Engineer: The target is a MarR family transcriptional regulator from Actinomycetes, and the binder is a 74-residue minibinder.

Target sequence: MHRSSELRELAPVLRDLNRLLLRTGPRQAGIAPLPPSEADLLRLIVHQPGLSPGRLAAAMQMKPSNISAALRHLAELGLVSRQVDPADRRSGRVLPTDRAVENARRIEDARARMLEEALGDLAPHQVEAILRAVPALRALERALHARTERAAGAAGGVAERPSGRDGKAG

Starting design: SDEELSDEELEEILRRLEEELERLLSSDSSTDDLYRLYMAAHDFYYDYGDYLSEDQEMRVYRIFSRLYRRLANN

Computed backbone of the complex, before any changes:
Amino acid sequence: MHRSSELRELAPVLRDLNRLLLRTGPRQAGIAPLPPSEADLLRLIVHQPGLSPGRLAAAMQMKPSNISAALRHLAELGLVSRQVDPADRRSGRVLPTDRAVENARRIEDARARMLEEALGDLAPHQVEAILRAVPALRALERALHARTERAAGAAGGVAERPSGRDGKAG
Amino acid sequence: SDEELSDEELEEILRRLEEELERLLSSDSSTDDLYRLYMAAHDFYYDYGDYLSEDQEMRVYRIFSRLYRRLANN
């Protein structure tokens, strides 16, 4: 009961926080903001360079055609490149450009400063609770991701992606 | 739809965003004004994105893309 009510609030709270950080961080860094879906895709590419478009589509839960269009657009903007294996043109690896990596770092630094200032308006026990939660929230993200991978593997099977049972199921 | 906008209301808001975009792009607008429009479009998309038609979603995406190009060139 208590957990059920708090669980219903968790996703909206995370969504609202993410919306605020996404819409304000680029301005604080002096960087033009991308469309929301492309910003999320680029963030994944920066953090996990070298994934194939198929693996990116799976991770983003997007259709392959939508990923291809987004990647083409990001490449036109100078934010990603595709490293093609000359022996196998179907297996590409998507890399961020130096500009994308530098922009991401500056945006994250700006977001950290924004969060630090906002935390200064909170009570100390609230600050402590938020900071202590960071590792747990990261674990939750991995758990949700793993469940998404199992669902995608069960539905269609990606030959290049390891499909397997995940021992982290709670 | 007591807590949600009708299709007509969604279209009206989107049209206003598009009109503001054209106004800002046709002039030497400040980065503050461009970011203000970005934030309004961002909030609209986050609040109503699940209710948009394919046409409306494409138009919202186009707002973001054109703002990006304008801001990236400034």

Where does the binder sit?

Analyst: It lies across a stretch of target helix rich in arginine, including R15, R19, R23 and R27, and the loop from I31 to P35. The site continues through the target's P36 and E38 to H73 and L77, and the binder meets it with its second and third helices. All structures and binding changes here are computed from modelled interfaces, not measured.

Engineer: What happens with D to R at position 43 of the binder?

Analyst: Predicted affinity decreases sharply, so the starting design remains the running best. D43 forms a salt bridge with the target's R23, while the mutant cannot be placed reliably. Putting a positive charge beside target arginines probably turns attraction into repulsion.

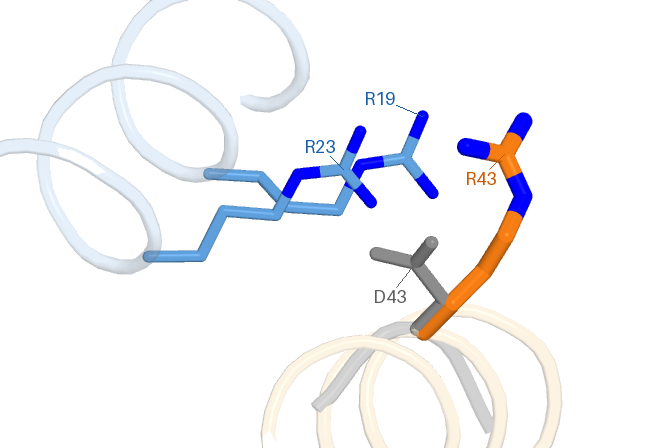
D to R at position 43, laid onto the earlier pose near target R19 and R23, with the old side chain gray, the new one orange and target residues blue. Only one of the repeated predictions is pictured each time, with dashes for its possible hydrogen bonds; the description keeps to bonds found in a majority of the models.

Engineer: And Y to N at position 61, in the third helix?

Analyst: This candidate ranks better and becomes the running best. Y61 rests against the target's P35, E38 and H73, hydrogen bonding to E38 and H73, whereas N61 only grazes P35 and S37. Elsewhere, binder D43 settles against target R23, and binder Y46 gains a hydrogen bond to the backbone of target R15 but leaves P36. The local losses don't explain the gain; those distant adjustments may contribute.

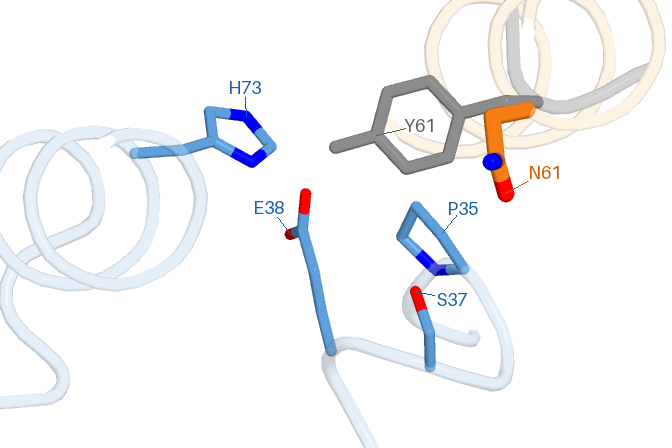
Y to N at position 61, with target P35, S37, E38 and H73.

Engineer: What about Y to R at position 38 together with L to I at position 71?

Analyst: The pair is computed to be strongly unfavorable and is dropped. In the running best, Y38 lies against the target's R23 and P33, and L71 against A32 and P33. The mutant has no dependable placement. Another arginine near R23 is a plausible problem, but this candidate cannot separate the mutations.

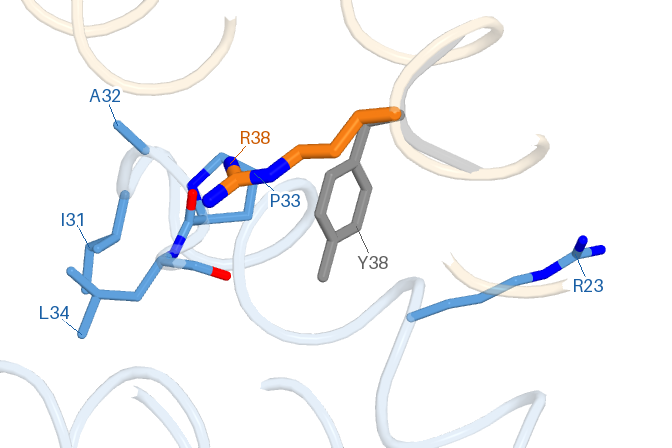
Y to R at position 38, laid onto the earlier pose near target R23 and I31 through L34.

Engineer: How about H to V at position 42, Y to E at position 46 and S to W at position 53?

Analyst: That combination comes out behind in the prediction, so the running best stands. V42 touches the target's P36 instead of R19 and R23. E46 trades the tyrosine's contacts with target R15, N18 and R19 for a salt bridge to R23, and W53, in a binder loop, reaches target R165. The binder moves, and its D43 loses R23. The new contacts apparently fail to repay the old ones.

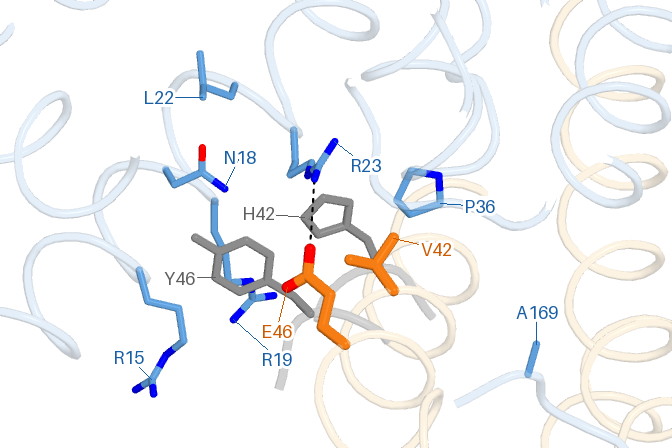
Y to E at position 46 and H to V at position 42, with target residues including R15, R19, R23 and P36.

Engineer: What does D to R at position 50 do?

Analyst: Predicted affinity is essentially unchanged, and D50 stays. It touches R165 near the target's C-terminus, while R50 finds no lasting partner. That contact seems to matter little.

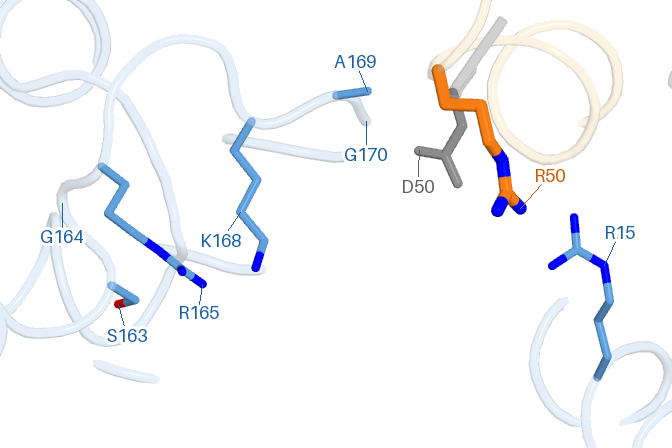
D to R at position 50, with target R15, R165 and K168.

Engineer: And H to F at position 42?

Analyst: This mutation is predicted to boost binding and is carried forward. H42 touches the target's R19 and R23; F42 keeps both and adds L22 and P36. The larger, nonpolar ring probably suits a patch made of leucine, proline and the hydrocarbon stems of arginines. The gain comes despite binder Y35 losing its hydrogen bond to the backbone of target I31.

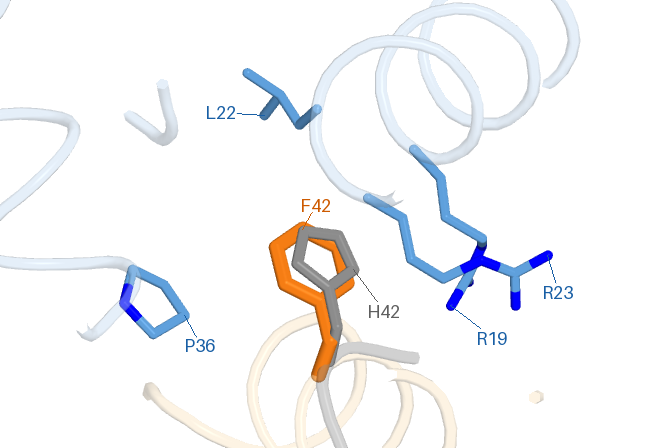
H to F at position 42, with target R19, L22, R23 and P36.

Engineer: What about Y to I at position 35, Y to D at position 46 and F to Y at position 64?

Analyst: The candidate ranks far worse and is set aside. Beforehand, Y35 covers the target's R27 and P33, Y46 engages R15, N18 and R19, and F64 covers P35 and P36. Afterward, no trustworthy arrangement emerges. Removing rings or adding a hydroxyl beside the prolines could each be costly, but the blame cannot be divided.

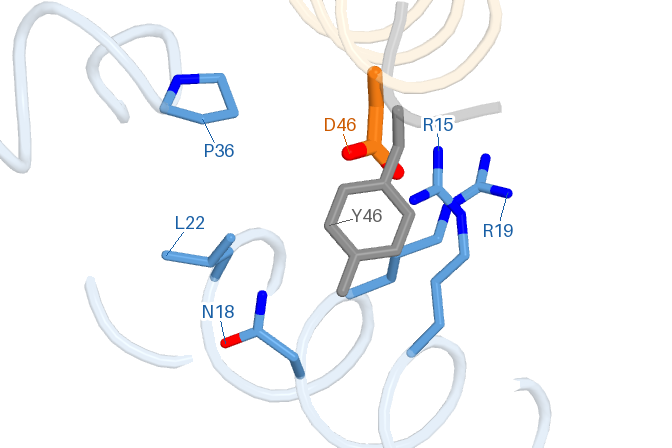
Y to D at position 46, with target R15, N18, R19, L22 and P36.

Engineer: How do M to N at position 39 and Y to F at position 46 fare?

Analyst: Predicted affinity increases, making this the running best. N39 touches the target's R23, as methionine does. F46 still lies against target R15 and R19 and keeps its own backbone hydrogen bond to R15, while the tyrosine's hydrogen bonds to N18 and the R15 backbone disappear. The hydroxyl therefore looks dispensable, though neither mutation can take sole credit.

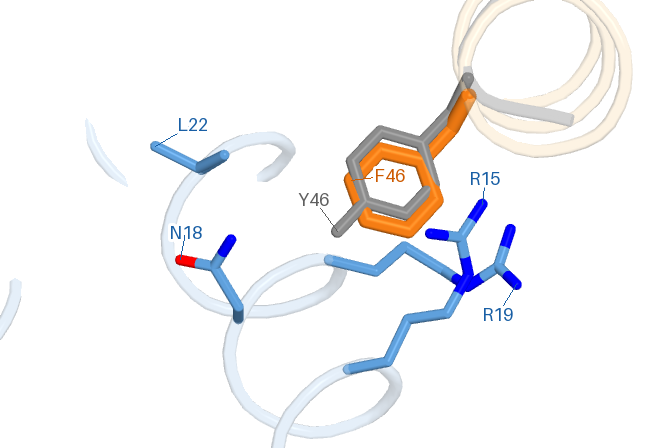
Y to F at position 46, with target R15, N18, R19 and L22.

Engineer: And Y to F at position 38?

Analyst: The prediction is about level, so Y38 stays. F38 holds the target's P33 but lets go of R23, suggesting that neither the hydroxyl nor that arginine contact is essential.

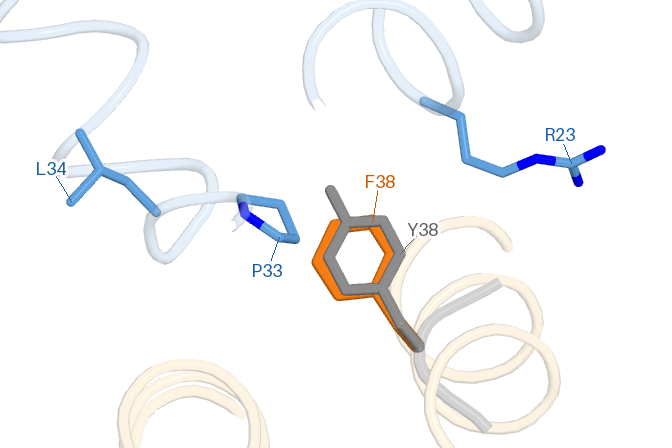
Y to F at position 38, with target R23, P33 and L34.

Engineer: What about E to M at position 54, in the third helix?

Analyst: It ranks about the same and is not kept. E54 forms a salt bridge with the target's K63, and M54 has no consistent partner. Such a bridge at the edge of the site may be worth little, since water competes for both charges.

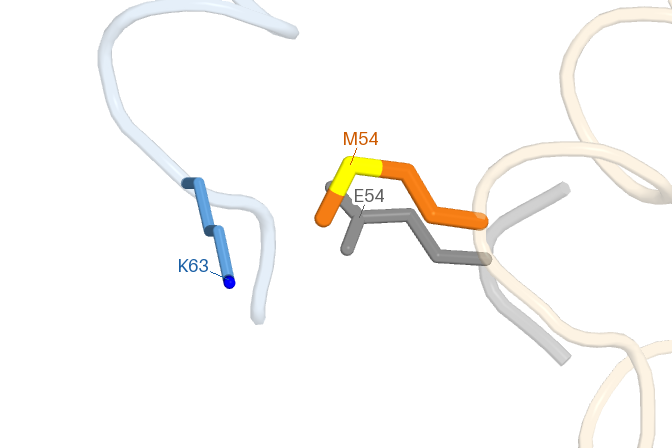
E to M at position 54, with target K63.

Engineer: What happens with Y to Q at position 38?

Analyst: Predicted binding diminishes greatly, and the running best holds. Q38 keeps the target's P33 and loses R23, as phenylalanine does, but now the binder repositions. Its Y35 and Y68 lose target P33 and its F42 loses R19, although its Y45 gains a hydrogen bond to S37. A ring at position 38 seems to keep the surrounding contacts seated.

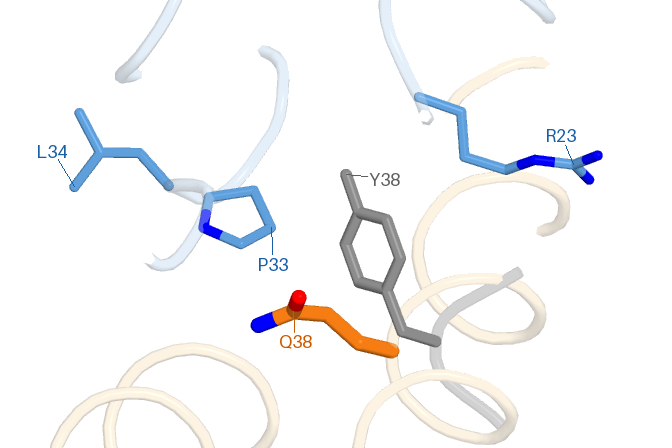
Y to Q at position 38, with target R23, P33 and L34.

Engineer: And D to E at position 43?

Analyst: Computed affinity hardly moves, so D43 remains. Both acids form salt bridges with the target's R19 and R23. E43 leans on R19 instead of R23, while binder F42 loses R19. Considering the arginine variant too, charge appears to matter more here than length.

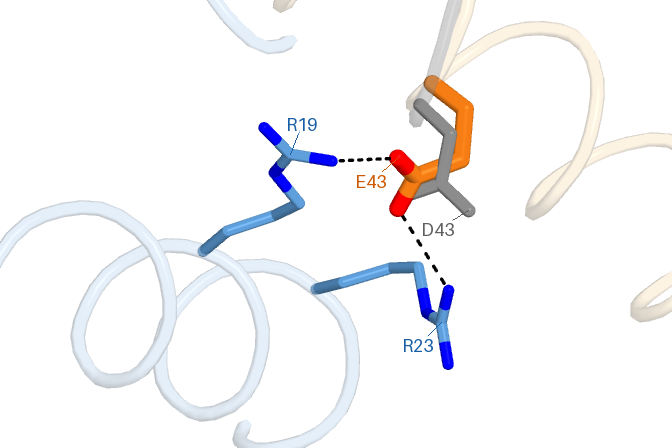
D to E at position 43, with target R19 and R23.

Engineer: How does L to I at position 71 do alone?

Analyst: It is computed to be neutral, and L71 stays. Leucine now touches the target's P33, while isoleucine touches both A32 and P33. This tolerance points to R38 as the likelier problem in the earlier pair, although the surrounding design has since changed.

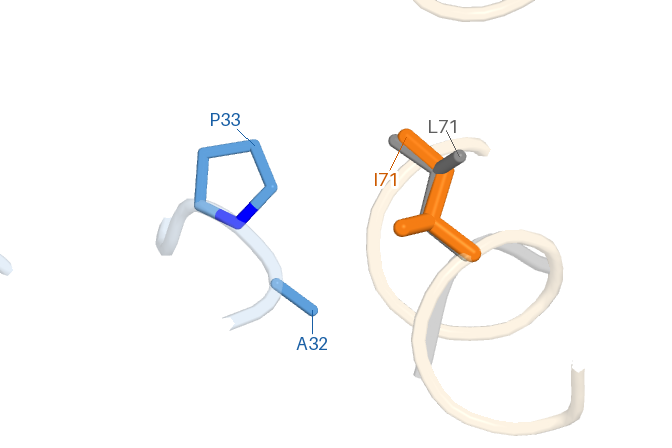
L to I at position 71, with target A32 and P33.

Engineer: What about L to I at position 14, N to Y at position 61 and S to V at position 65?

Analyst: This candidate comes out ahead in the prediction and takes over as the running best. N61 only skims the target's S37, whereas Y61 rests against P35 and E38 and hydrogen bonds to E38. S65 brushes target P35, while V65 sits against H73. Position 14, in the first helix, has no persistent target contact either way, and the binder shifts on the site. Since removing Y61 was favored earlier, its value may depend on its neighbors, but no mutation is isolated here.

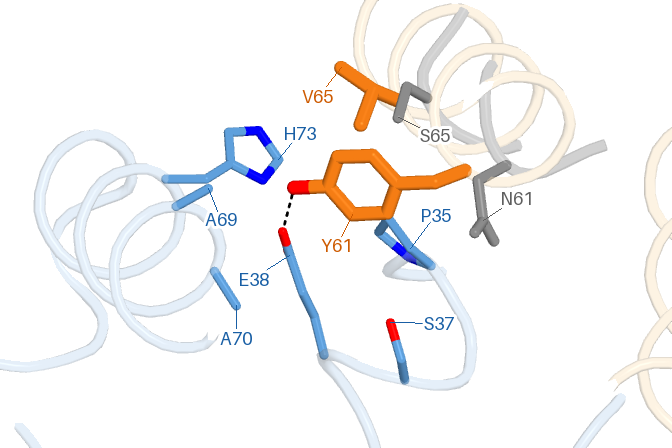
N to Y at position 61 and S to V at position 65, with target residues including P35, S37, E38 and H73.

Engineer: And Y to F at position 61?

Analyst: The mutation is computed to be unfavorable, so Y61 stays. F61 still touches the target's P35 and E38 but cannot hydrogen bond to the glutamate. In this setting, a ring beside that charge probably needs its hydroxyl.

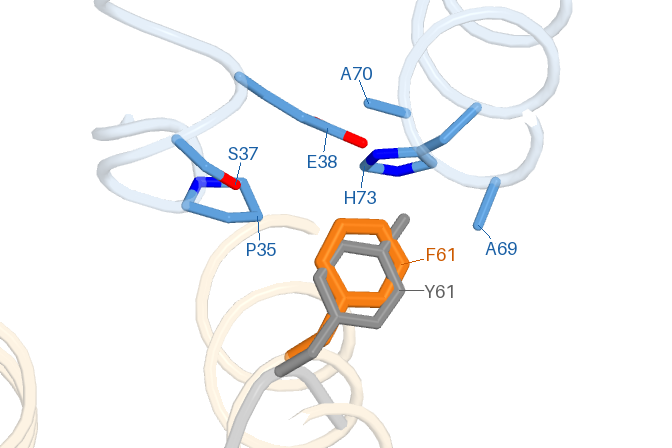
Y to F at position 61, with target residues including P35, E38 and H73.

Engineer: How about T to W at position 31, Y to K at position 35 and F to N at position 46?

Analyst: Predicted affinity falls steeply, and none is kept. W31 lies against the target's R27, which threonine scarcely reaches. K35 keeps target P33 and hydrogen bonds to the R23 backbone but gives up R27, while N46 loses the ring's hold on R15 and R19. The binder moves, its Y38 and D43 lose packing against target R23, and its D47 loses a salt bridge to R15. Removing the rings is a plausible cause, though their separate effects are unknown.

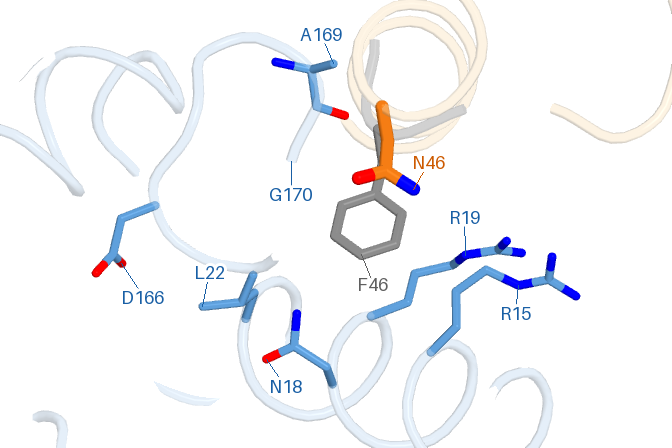
F to N at position 46, with target residues including R15, N18, R19 and L22.

Engineer: What does E to R at position 54 do?

Analyst: The predicted ranking barely changes, so E54 stays. Here the glutamate has no regular target partner, and R54 brings a like charge near the target's K63 without evident cost. As with methionine, the position appears tolerant.

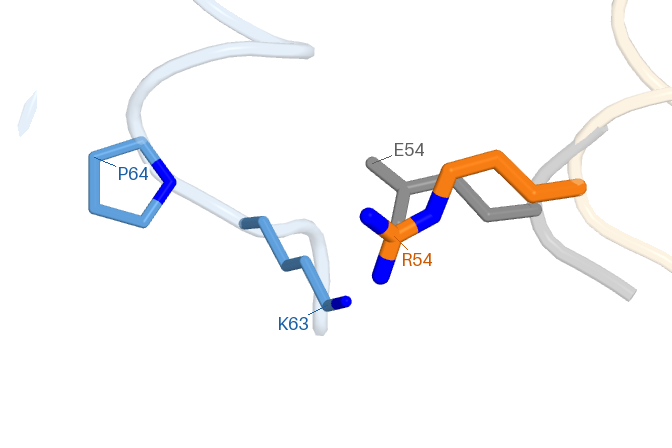
E to R at position 54, with target K63 and P64.

Engineer: Which design is best overall?

Analyst: It is the one carrying I14, N39, F42, F46 and V65, with Y61 restored. It ranks far better than the start, and its predicted interface is confident.

Final design: SDEELSDEELEEIIRRLEEELERLLSSDSSTDDLYRLYNAAFDFYFDYGDYLSEDQEMRVYRIFVRLYRRLANN

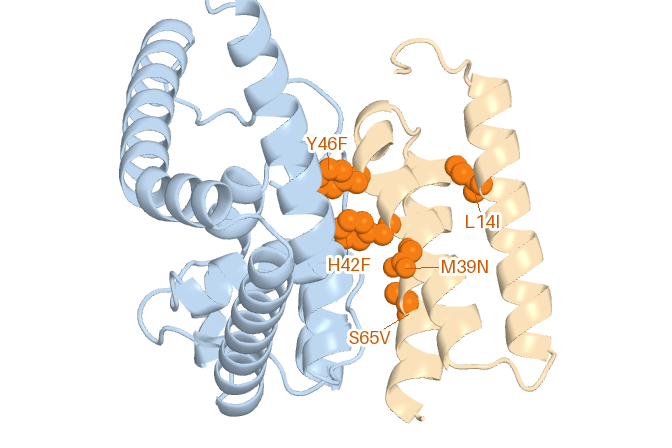
The whole final complex, with the target pale blue, the binder pale orange and side chains that differ from the start as orange spheres.

Engineer: What does this target want from a binder?

Analyst: The predictions favor acids and aromatic rings along the target's arginines. Binder position 43 takes D or E to pair with R19 and R23, supported in the final model by D32 at target R27 and D47 at R15 and R19. Position 42 favors phenylalanine over histidine, reaching target L22 and P36, and position 38 takes Y or F against P33. The binder's rings at 35 and 46 also look worth keeping, though they change only alongside other mutations.

On the third helix, binder F64, Y68 and L71 cover the target's loop, with isoleucine tolerated at 71. With V65 against target H73, position 61 favors tyrosine over phenylalanine, probably for its hydrogen bond to E38. Binder positions 50 and 54 appear forgiving. The predictions argue against positive charge at 43, glutamine or probably arginine at 38, and combinations that replace the ring at 46 with a small or acidic side chain.